# Fitting a nanobody to a mixed hydrophobic and charged surface

Hydrophobic side chains favor burial, while charged ones need water or a polar partner. This site on a nuclear transport factor 2 family protein from Burkholderiales set both kinds side by side, so a binder had to cover one without stranding the other. All structures and effects on binding here were computed, not measured, and reflect how a modelled interface was judged.

Target sequence: MSTTTLTAENTRVARRFIECFNANDIAGALDLFAPDICYRLMGKPDRLPSSGPKDKAQIAEVFERMNSRLNGGLRMWVKNTIAERDQVAMEVESRGELKNGRIYNNEYHMLVTLRDGKIVDLKEYYDSFHVWDTWFRRDEPTPETSS

Starting nanobody: QVQLVESGGGLVQAGDSLRLSCAASGRTFEINAMAWFRQAPGKEREFVAAIIFLFYAKYYADSVRGRFTISKDNAKNTVNLRMNSLKSEDTAIYYCAAIASEYFDDGSDESDVDYWGQGTQVTVSS

The two are predicted to dock like this:
Amino acid sequence: MSTTTLTAENTRVARRFIECFNANDIAGALDLFAPDICYRLMGKPDRLPSSGPKDKAQIAEVFERMNSRLNGGLRMWVKNTIAERDQVAMEVESRGELKNGRIYNNEYHMLVTLRDGKIVDLKEYYDSFHVWDTWFRRDEPTPETSS
Amino acid sequence: QVQLVESGGGLVQAGDSLRLSCAASGRTFEINAMAWFRQAPGKEREFVAAIIFLFYAKYYADSVRGRFTISKDNAKNTVNLRMNSLKSEDTAIYYCAAIASEYFDDGSDESDVDYWGQGTQVTVSS
């Protein structure tokens, strides 16, 4: 397989991972992972305790619990990709409405490493304050004002 | 309707390791975090460690950071506390706690706890 064909196929897999969320297909997203995947939520654990590596079962639970708190799941779209050797870098945006009324709208850089068409490592960088403010902050969101 | 059962307590020597387990049963999908608290004789119950199920966020009291590790075993619906380098000051009844609310800080506040286990004794002799 040529280098150009390999990077094209790896890019297709990485984009498919993102599109699985648009289809509400969490099982499909997980099927793109190697059994030994390391899914890394980037950040410092002493600043954002959710940060750190997750194995396949752990990230599956994360996706399930996120989805259960959203109205209609999480939309995600790829804004740009760069691929070389066994890696794909993606610029991604997401949007979802939490059942508590908060809007999660984040921007990401995702560095995806692939082997034999499967994702073996993924580093997910994002606005860490927005993650905290949306998913962790104790205060109830203020309901929209009715008029 | 969640029941929490602790296990793994006992008598050990200073410097030893011990592993506590907390098995949750009942409506466990409603649980958003699990934590360990401990109470030494004559003292108030204090926070030890918590794991928040969304993102597997982990929090530790300063007195145990670096020595204790909290983890979750999804296959057994069990939260574990591995305690290394135990000291006599770790002697206490250890309680498993569960939080069902989606809105809490880090699991260290007893007022957020919805369910308690009955506790398991850990005794560290010098």

Numbering is sequential along each chain. Initially, the binder's CDR2 loop lay against the target's helices around Val62, Met66, Trp135 and Phe136, while CDR3 aspartates paired with target Arg138.

## Candidate 1

Mutating binder tyrosine 103 to phenylalanine and phenylalanine 104 to serine left predicted binding about the same. In CDR3, Phe103 gave up tyrosine's hydrogen bond to target Asn100 but packed against it and Arg69. Ser104 lost only glancing contacts. Neither mutation was kept.

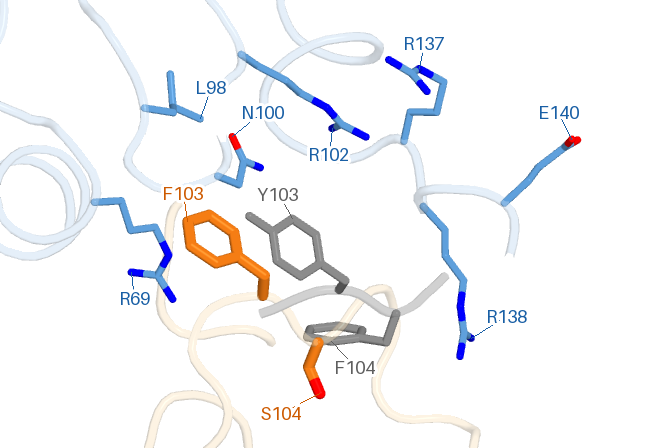
Tyrosine 103 to phenylalanine and phenylalanine 104 to serine near target Arg69, Asn100 and Arg138, with old side chains gray, new ones orange and target residues blue. Throughout, dashed lines are the polar contacts of just the one model drawn; the text goes by what most predictions agree on, which may be fewer bonds.

## Candidate 2

Changing tyrosine 56 to threonine in CDR2 was predicted to weaken binding greatly. Tyrosine had rested against target Lys54, Gln58 and Glu61, hydrogen bonding to the last. No reliable placement emerged for the mutant, whose threonine was probably too short to span those residues.

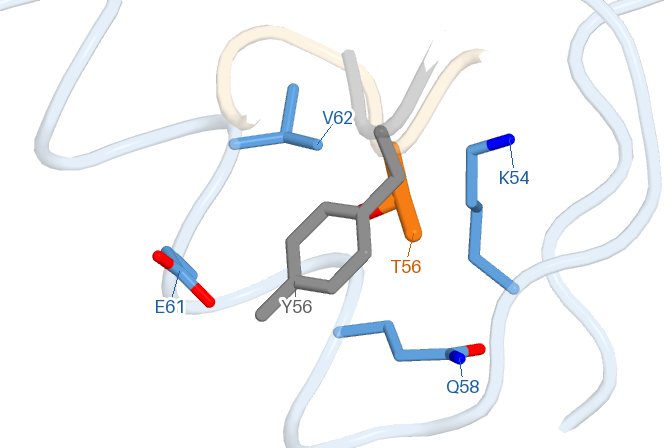
Tyrosine 56 to threonine, with target Lys54, Gln58, Glu61 and Val62.

## Candidate 3

Methionine 34 to valine, together with phenylalanine 104 to asparagine, scored above the starting design. Position 34 in CDR1 made no lasting target contact either way, and Asn104 only brushed the region around target Trp135. Elsewhere, binder Asn32 gained a hydrogen bond to target Arg65, Asp105 formed a salt bridge with Arg138, and Tyr103 left Asn100 for a backbone hydrogen bond with Arg69. Neither mutation could be credited alone, and both were carried forward.

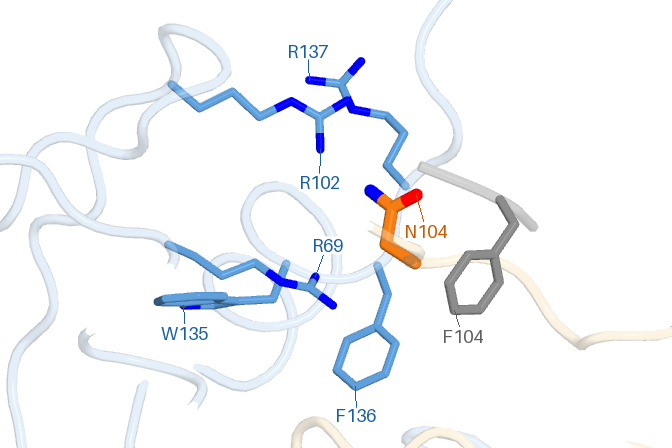
Phenylalanine 104 to asparagine, with the old binder laid onto the new pose beside target Arg69, Trp135 and Phe136.

## Candidate 4

On its own, tyrosine 103 to phenylalanine scored level with the best design so far. Packing against target Arg69, Leu98 and Asn100 replaced the backbone hydrogen bond with Arg69, apparently an even trade. Tyrosine stayed.

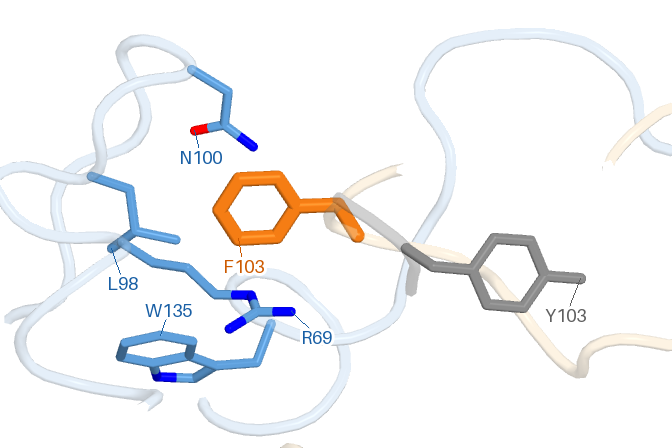
Tyrosine 103 to phenylalanine, with target Arg69, Leu98 and Asn100.

## Candidate 5

With tyrosine 56 mutated to arginine, the design scored far below the best design so far. The ring had covered target Lys54, Gln58, Glu61 and Val62, and the mutant could not be placed with confidence. Arginine could in principle pair with Glu61, but length and charge seemed no substitute for a flat, hydrogen-bonding ring.

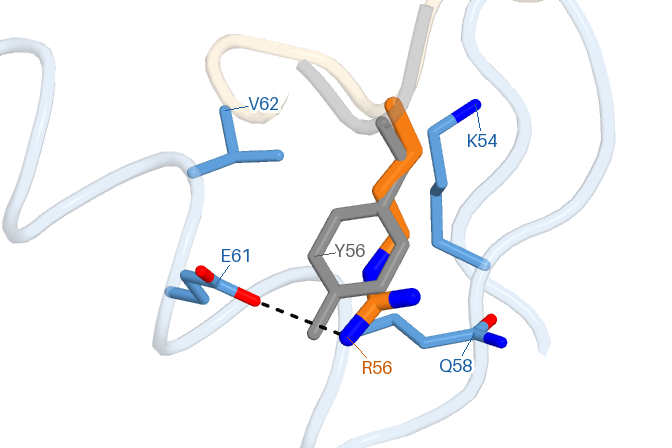
Tyrosine 56 to arginine, with target Lys54, Gln58, Glu61 and Val62.

## Candidate 6

Asparagine 32 to leucine, combined with tyrosine 103 to leucine, was predicted to weaken binding sharply. Hydrogen bonds with target Arg65 and Arg69, respectively, disappeared, and neither leucine found a steady partner. Either loss could have been responsible.

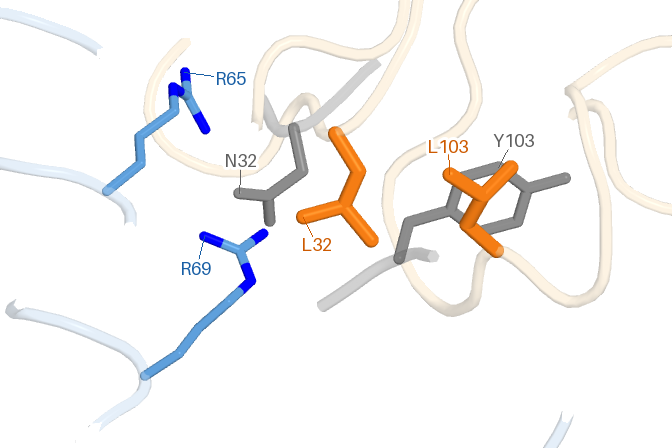
Asparagine 32 to leucine and tyrosine 103 to leucine, with target Arg65 and Arg69.

## Candidate 7

Binder alanine 100 to valine made little difference to predicted binding. Neither side chain at this CDR3 position engaged the target, so the extra bulk had nothing there to cover. Binder Tyr103 lost its backbone bond with target Arg69 at no evident cost. Alanine was retained.

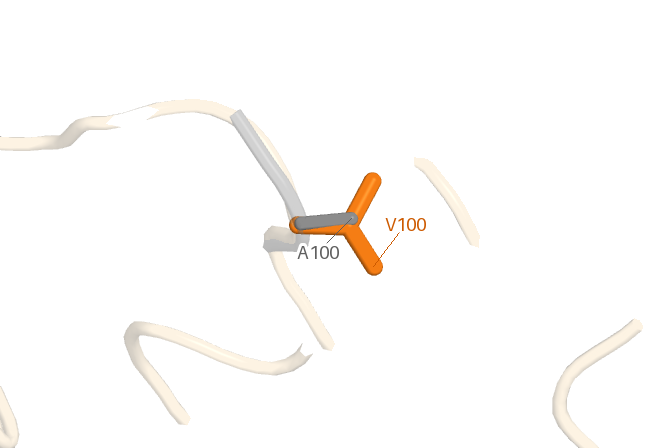
Alanine 100 to valine, with no target residue near enough to draw.

## Candidate 8

Pairing tyrosine 56 to arginine with asparagine 104 to phenylalanine scored far below the best design so far. The model gave no trustworthy binding arrangement. Arg56 had done the same alone, so the effect of restoring Phe104 could not be read.

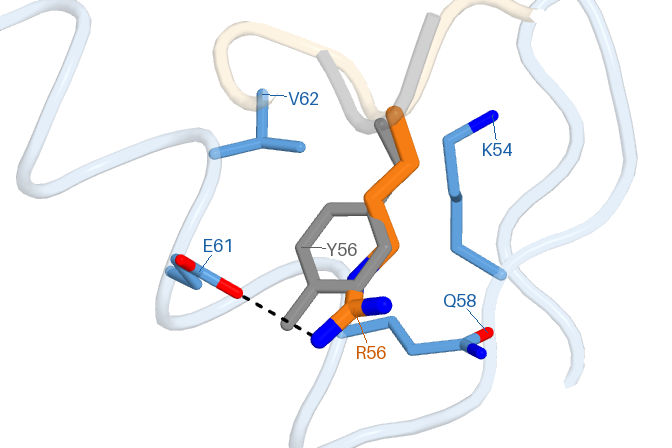
Tyrosine 56 to arginine beside target Lys54, Gln58, Glu61 and Val62.

## Candidate 9

Phenylalanine 55 to glutamate, made alongside tyrosine 103 to isoleucine, was predicted to weaken binding severely, leaving the complex uncertain. Binder Phe55 had nestled among target Ser50, Val62, Met66, Trp135 and Phe136. Burying a carboxylate in such a hydrophobic spot would be costly, although the isoleucine may also have contributed.

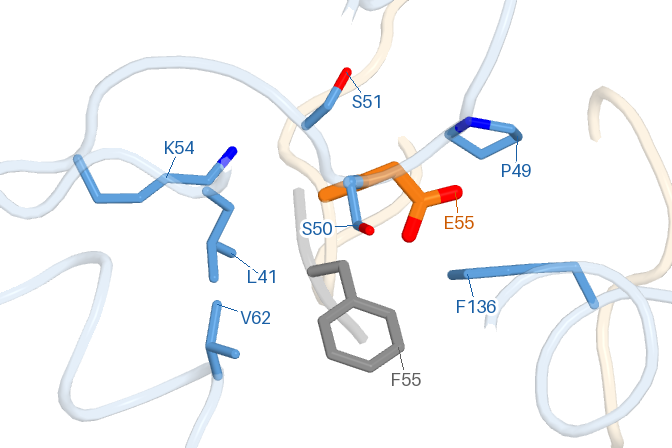
Phenylalanine 55 to glutamate, with target Ser50, Val62 and Phe136.

## Candidate 10

When asparagine 32 to glutamine accompanied tyrosine 56 to arginine, the design scored far below the best design so far. Again no dependable pose emerged. Losing the Tyr56 ring was explanation enough, and whether the longer Gln32 could still bond to target Arg65 remained unknown.

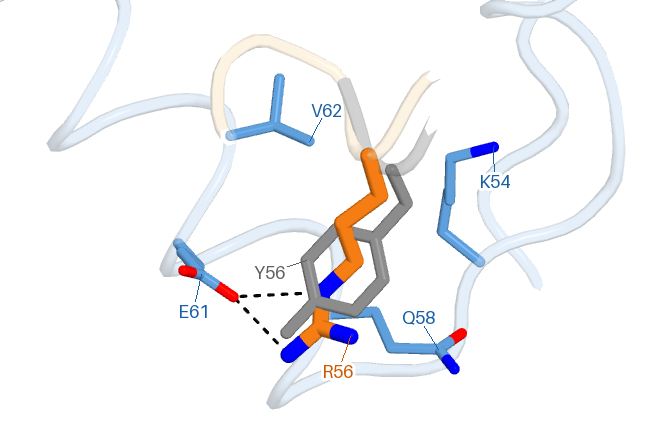
Tyrosine 56 to arginine, shown against target Lys54, Gln58, Glu61 and Val62.

## Candidate 11

Asparagine 104 to tryptophan left predicted binding essentially unchanged and was not kept. The indole packed against target Arg69 and Trp135, which asparagine had only grazed, while binder Tyr103 lost its backbone bond with Arg69. More contact at this position brought no net gain.

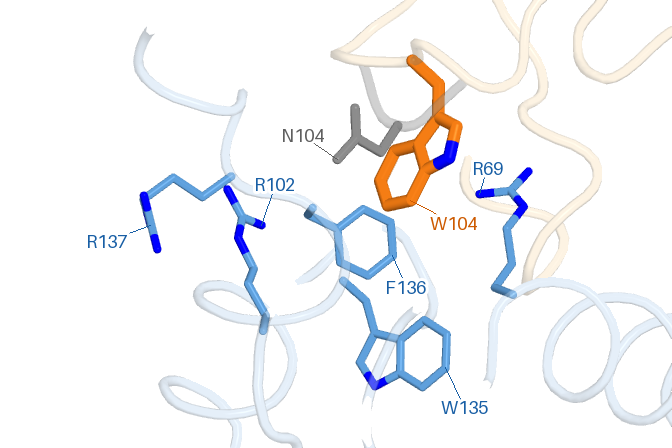
Asparagine 104 to tryptophan, with target Arg69, Trp135 and Phe136.

## Candidate 12

Aspartate 105 to asparagine scored on a par with the best design so far. The neutral amide gave up the salt bridge with target Arg138, and the backbone bond with Arg69 passed from binder Tyr103 to Glu102. The salt bridge appeared dispensable, but aspartate stayed.

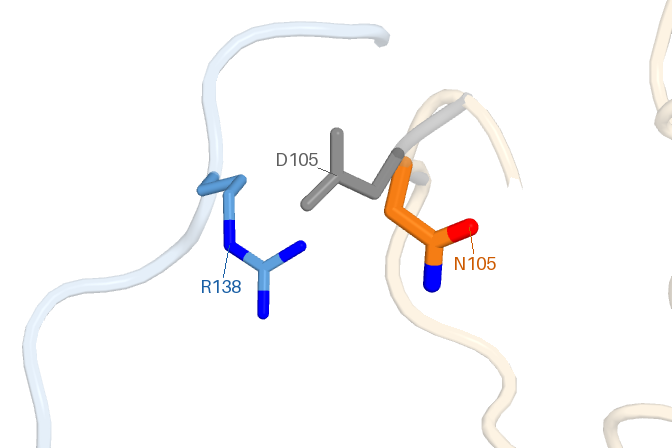
Aspartate 105 to asparagine, with target Arg138.

## Candidate 13

Mutating aspartate 105 to serine was predicted to strengthen binding. Serine hardly reached target Arg138, but binder Glu102 took over the salt bridge and Asn104 packed against that arginine. Since asparagine had removed the charge without benefit, serine's smaller size may have let its neighbors settle in. Ser105 was carried forward.

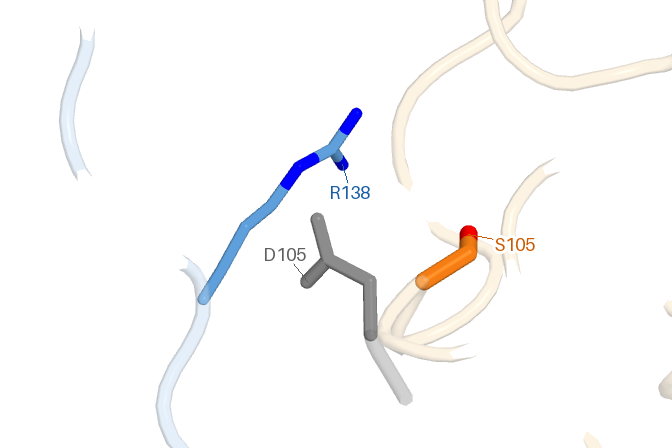
Aspartate 105 to serine, with target Arg138.

## Candidate 14

Phenylalanine 53 to leucine, plus aspartate 106 to glutamate, scored below the best design so far. Leu53 in CDR2 still lay against target Arg65, and position 106 stayed clear of the target, but binder Glu102 and Asn104 lost their hold on Arg138. A ring may suit Arg65's flat guanidinium better, though the two mutations were not separated.

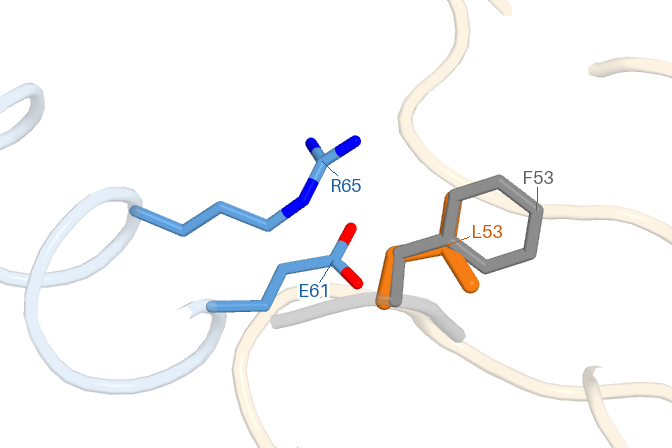
Phenylalanine 53 to leucine, with target Glu61 and Arg65.

## Candidate 15

Changing tyrosine 103 to aspartate was predicted to strengthen binding. Tyrosine had by then been packing on target Arg69. Aspartate instead made a backbone hydrogen bond with Arg138, while binder Glu102 lost its salt bridge there. A small acidic residue plausibly suited this arginine-rich edge, though the contacts alone did not explain the gain. Asp103 joined the best design so far.

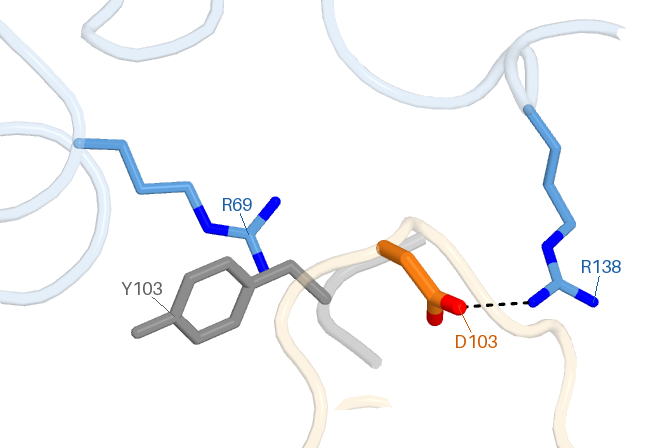
Tyrosine 103 to aspartate, with target Arg69 and Arg138.

## Candidate 16

Binder leucine 54 to glutamate scored far below the best design so far. Glutamate gained a salt bridge with target Arg69 but abandoned leucine's packing on Met66 and Trp135. Binder Phe55 also lost Met66, and framework Asn74 lost its hydrogen bond to target Glu61. The ion pair apparently could not repay the lost hydrophobic cover.

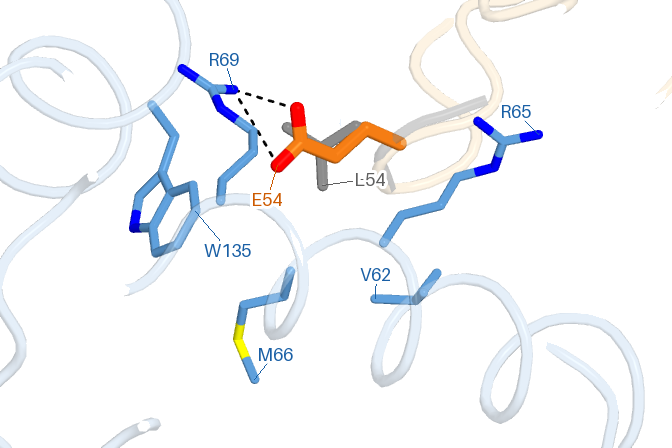
Leucine 54 to glutamate, with target Arg65, Met66, Arg69 and Trp135.

## Candidate 17

Returning serine 105 to aspartate was predicted to weaken binding. The salt bridge with target Arg138 came back, so the contacts offered no reason for the decline. The result agreed with the earlier preference for a small, neutral residue here, and serine stayed.

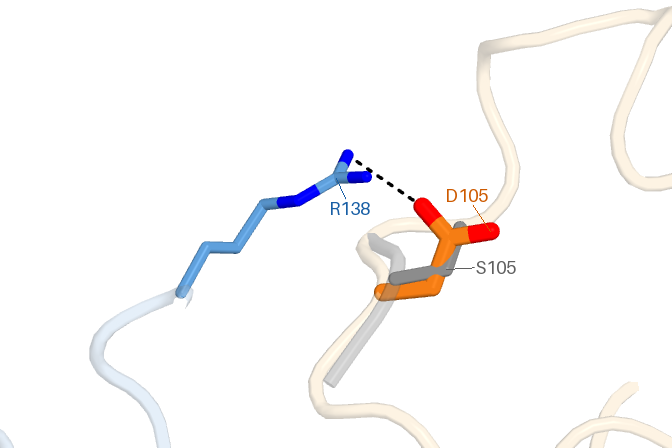
Serine 105 to aspartate, with target Arg138.

## What the target wants from a binder

Candidate 15 was the best overall and scored far above the start, with a confidently modelled interface. It carried methionine 34 to valine, tyrosine 103 to aspartate, phenylalanine 104 to asparagine and aspartate 105 to serine.

Final nanobody: QVQLVESGGGLVQAGDSLRLSCAASGRTFEINAVAWFRQAPGKEREFVAAIIFLFYAKYYADSVRGRFTISKDNAKNTVNLRMNSLKSEDTAIYYCAAIASEDNSDGSDESDVDYWGQGTQVTVSS

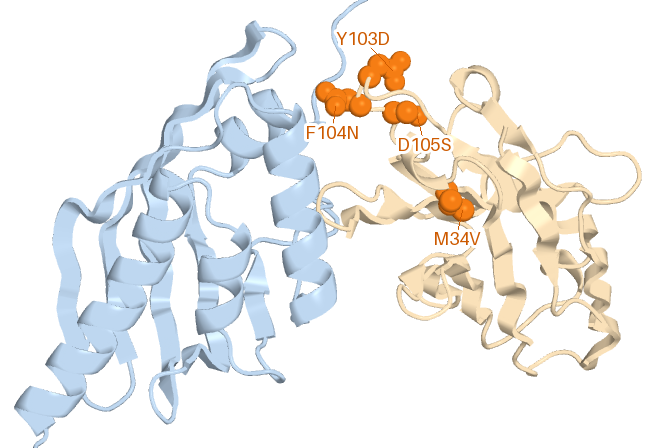
The final complex, with the target pale blue, the binder pale orange and the side chains that differ from the start as orange spheres.

The predictions favored an intact CDR2 core. Binder Leu54 and, on less direct evidence, Phe55 supplied hydrophobic cover for target Met66 and Trp135, while Tyr56 offered a ring and a hydroxyl beside Glu61. Binder Phe53 and Asn32 attended to target Arg65, and framework Lys72 and Asn74 to Glu61, though none of these four was tested alone.

In CDR3, the predictions favored small polar residues. Binder Asp103 and Asn104 met the target's Arg137–Arg138 loop, Ser105 stayed largely out of the way, and Asp112 supplied the salt bridge to Arg138. Extra bulk at binder positions 100 and 104 gained nothing.

The mutations to avoid were those that put charge into the hydrophobic core, replaced the Tyr56 ring or restored aspartate at 105. A new salt bridge was not, in itself, a sign of stronger predicted binding.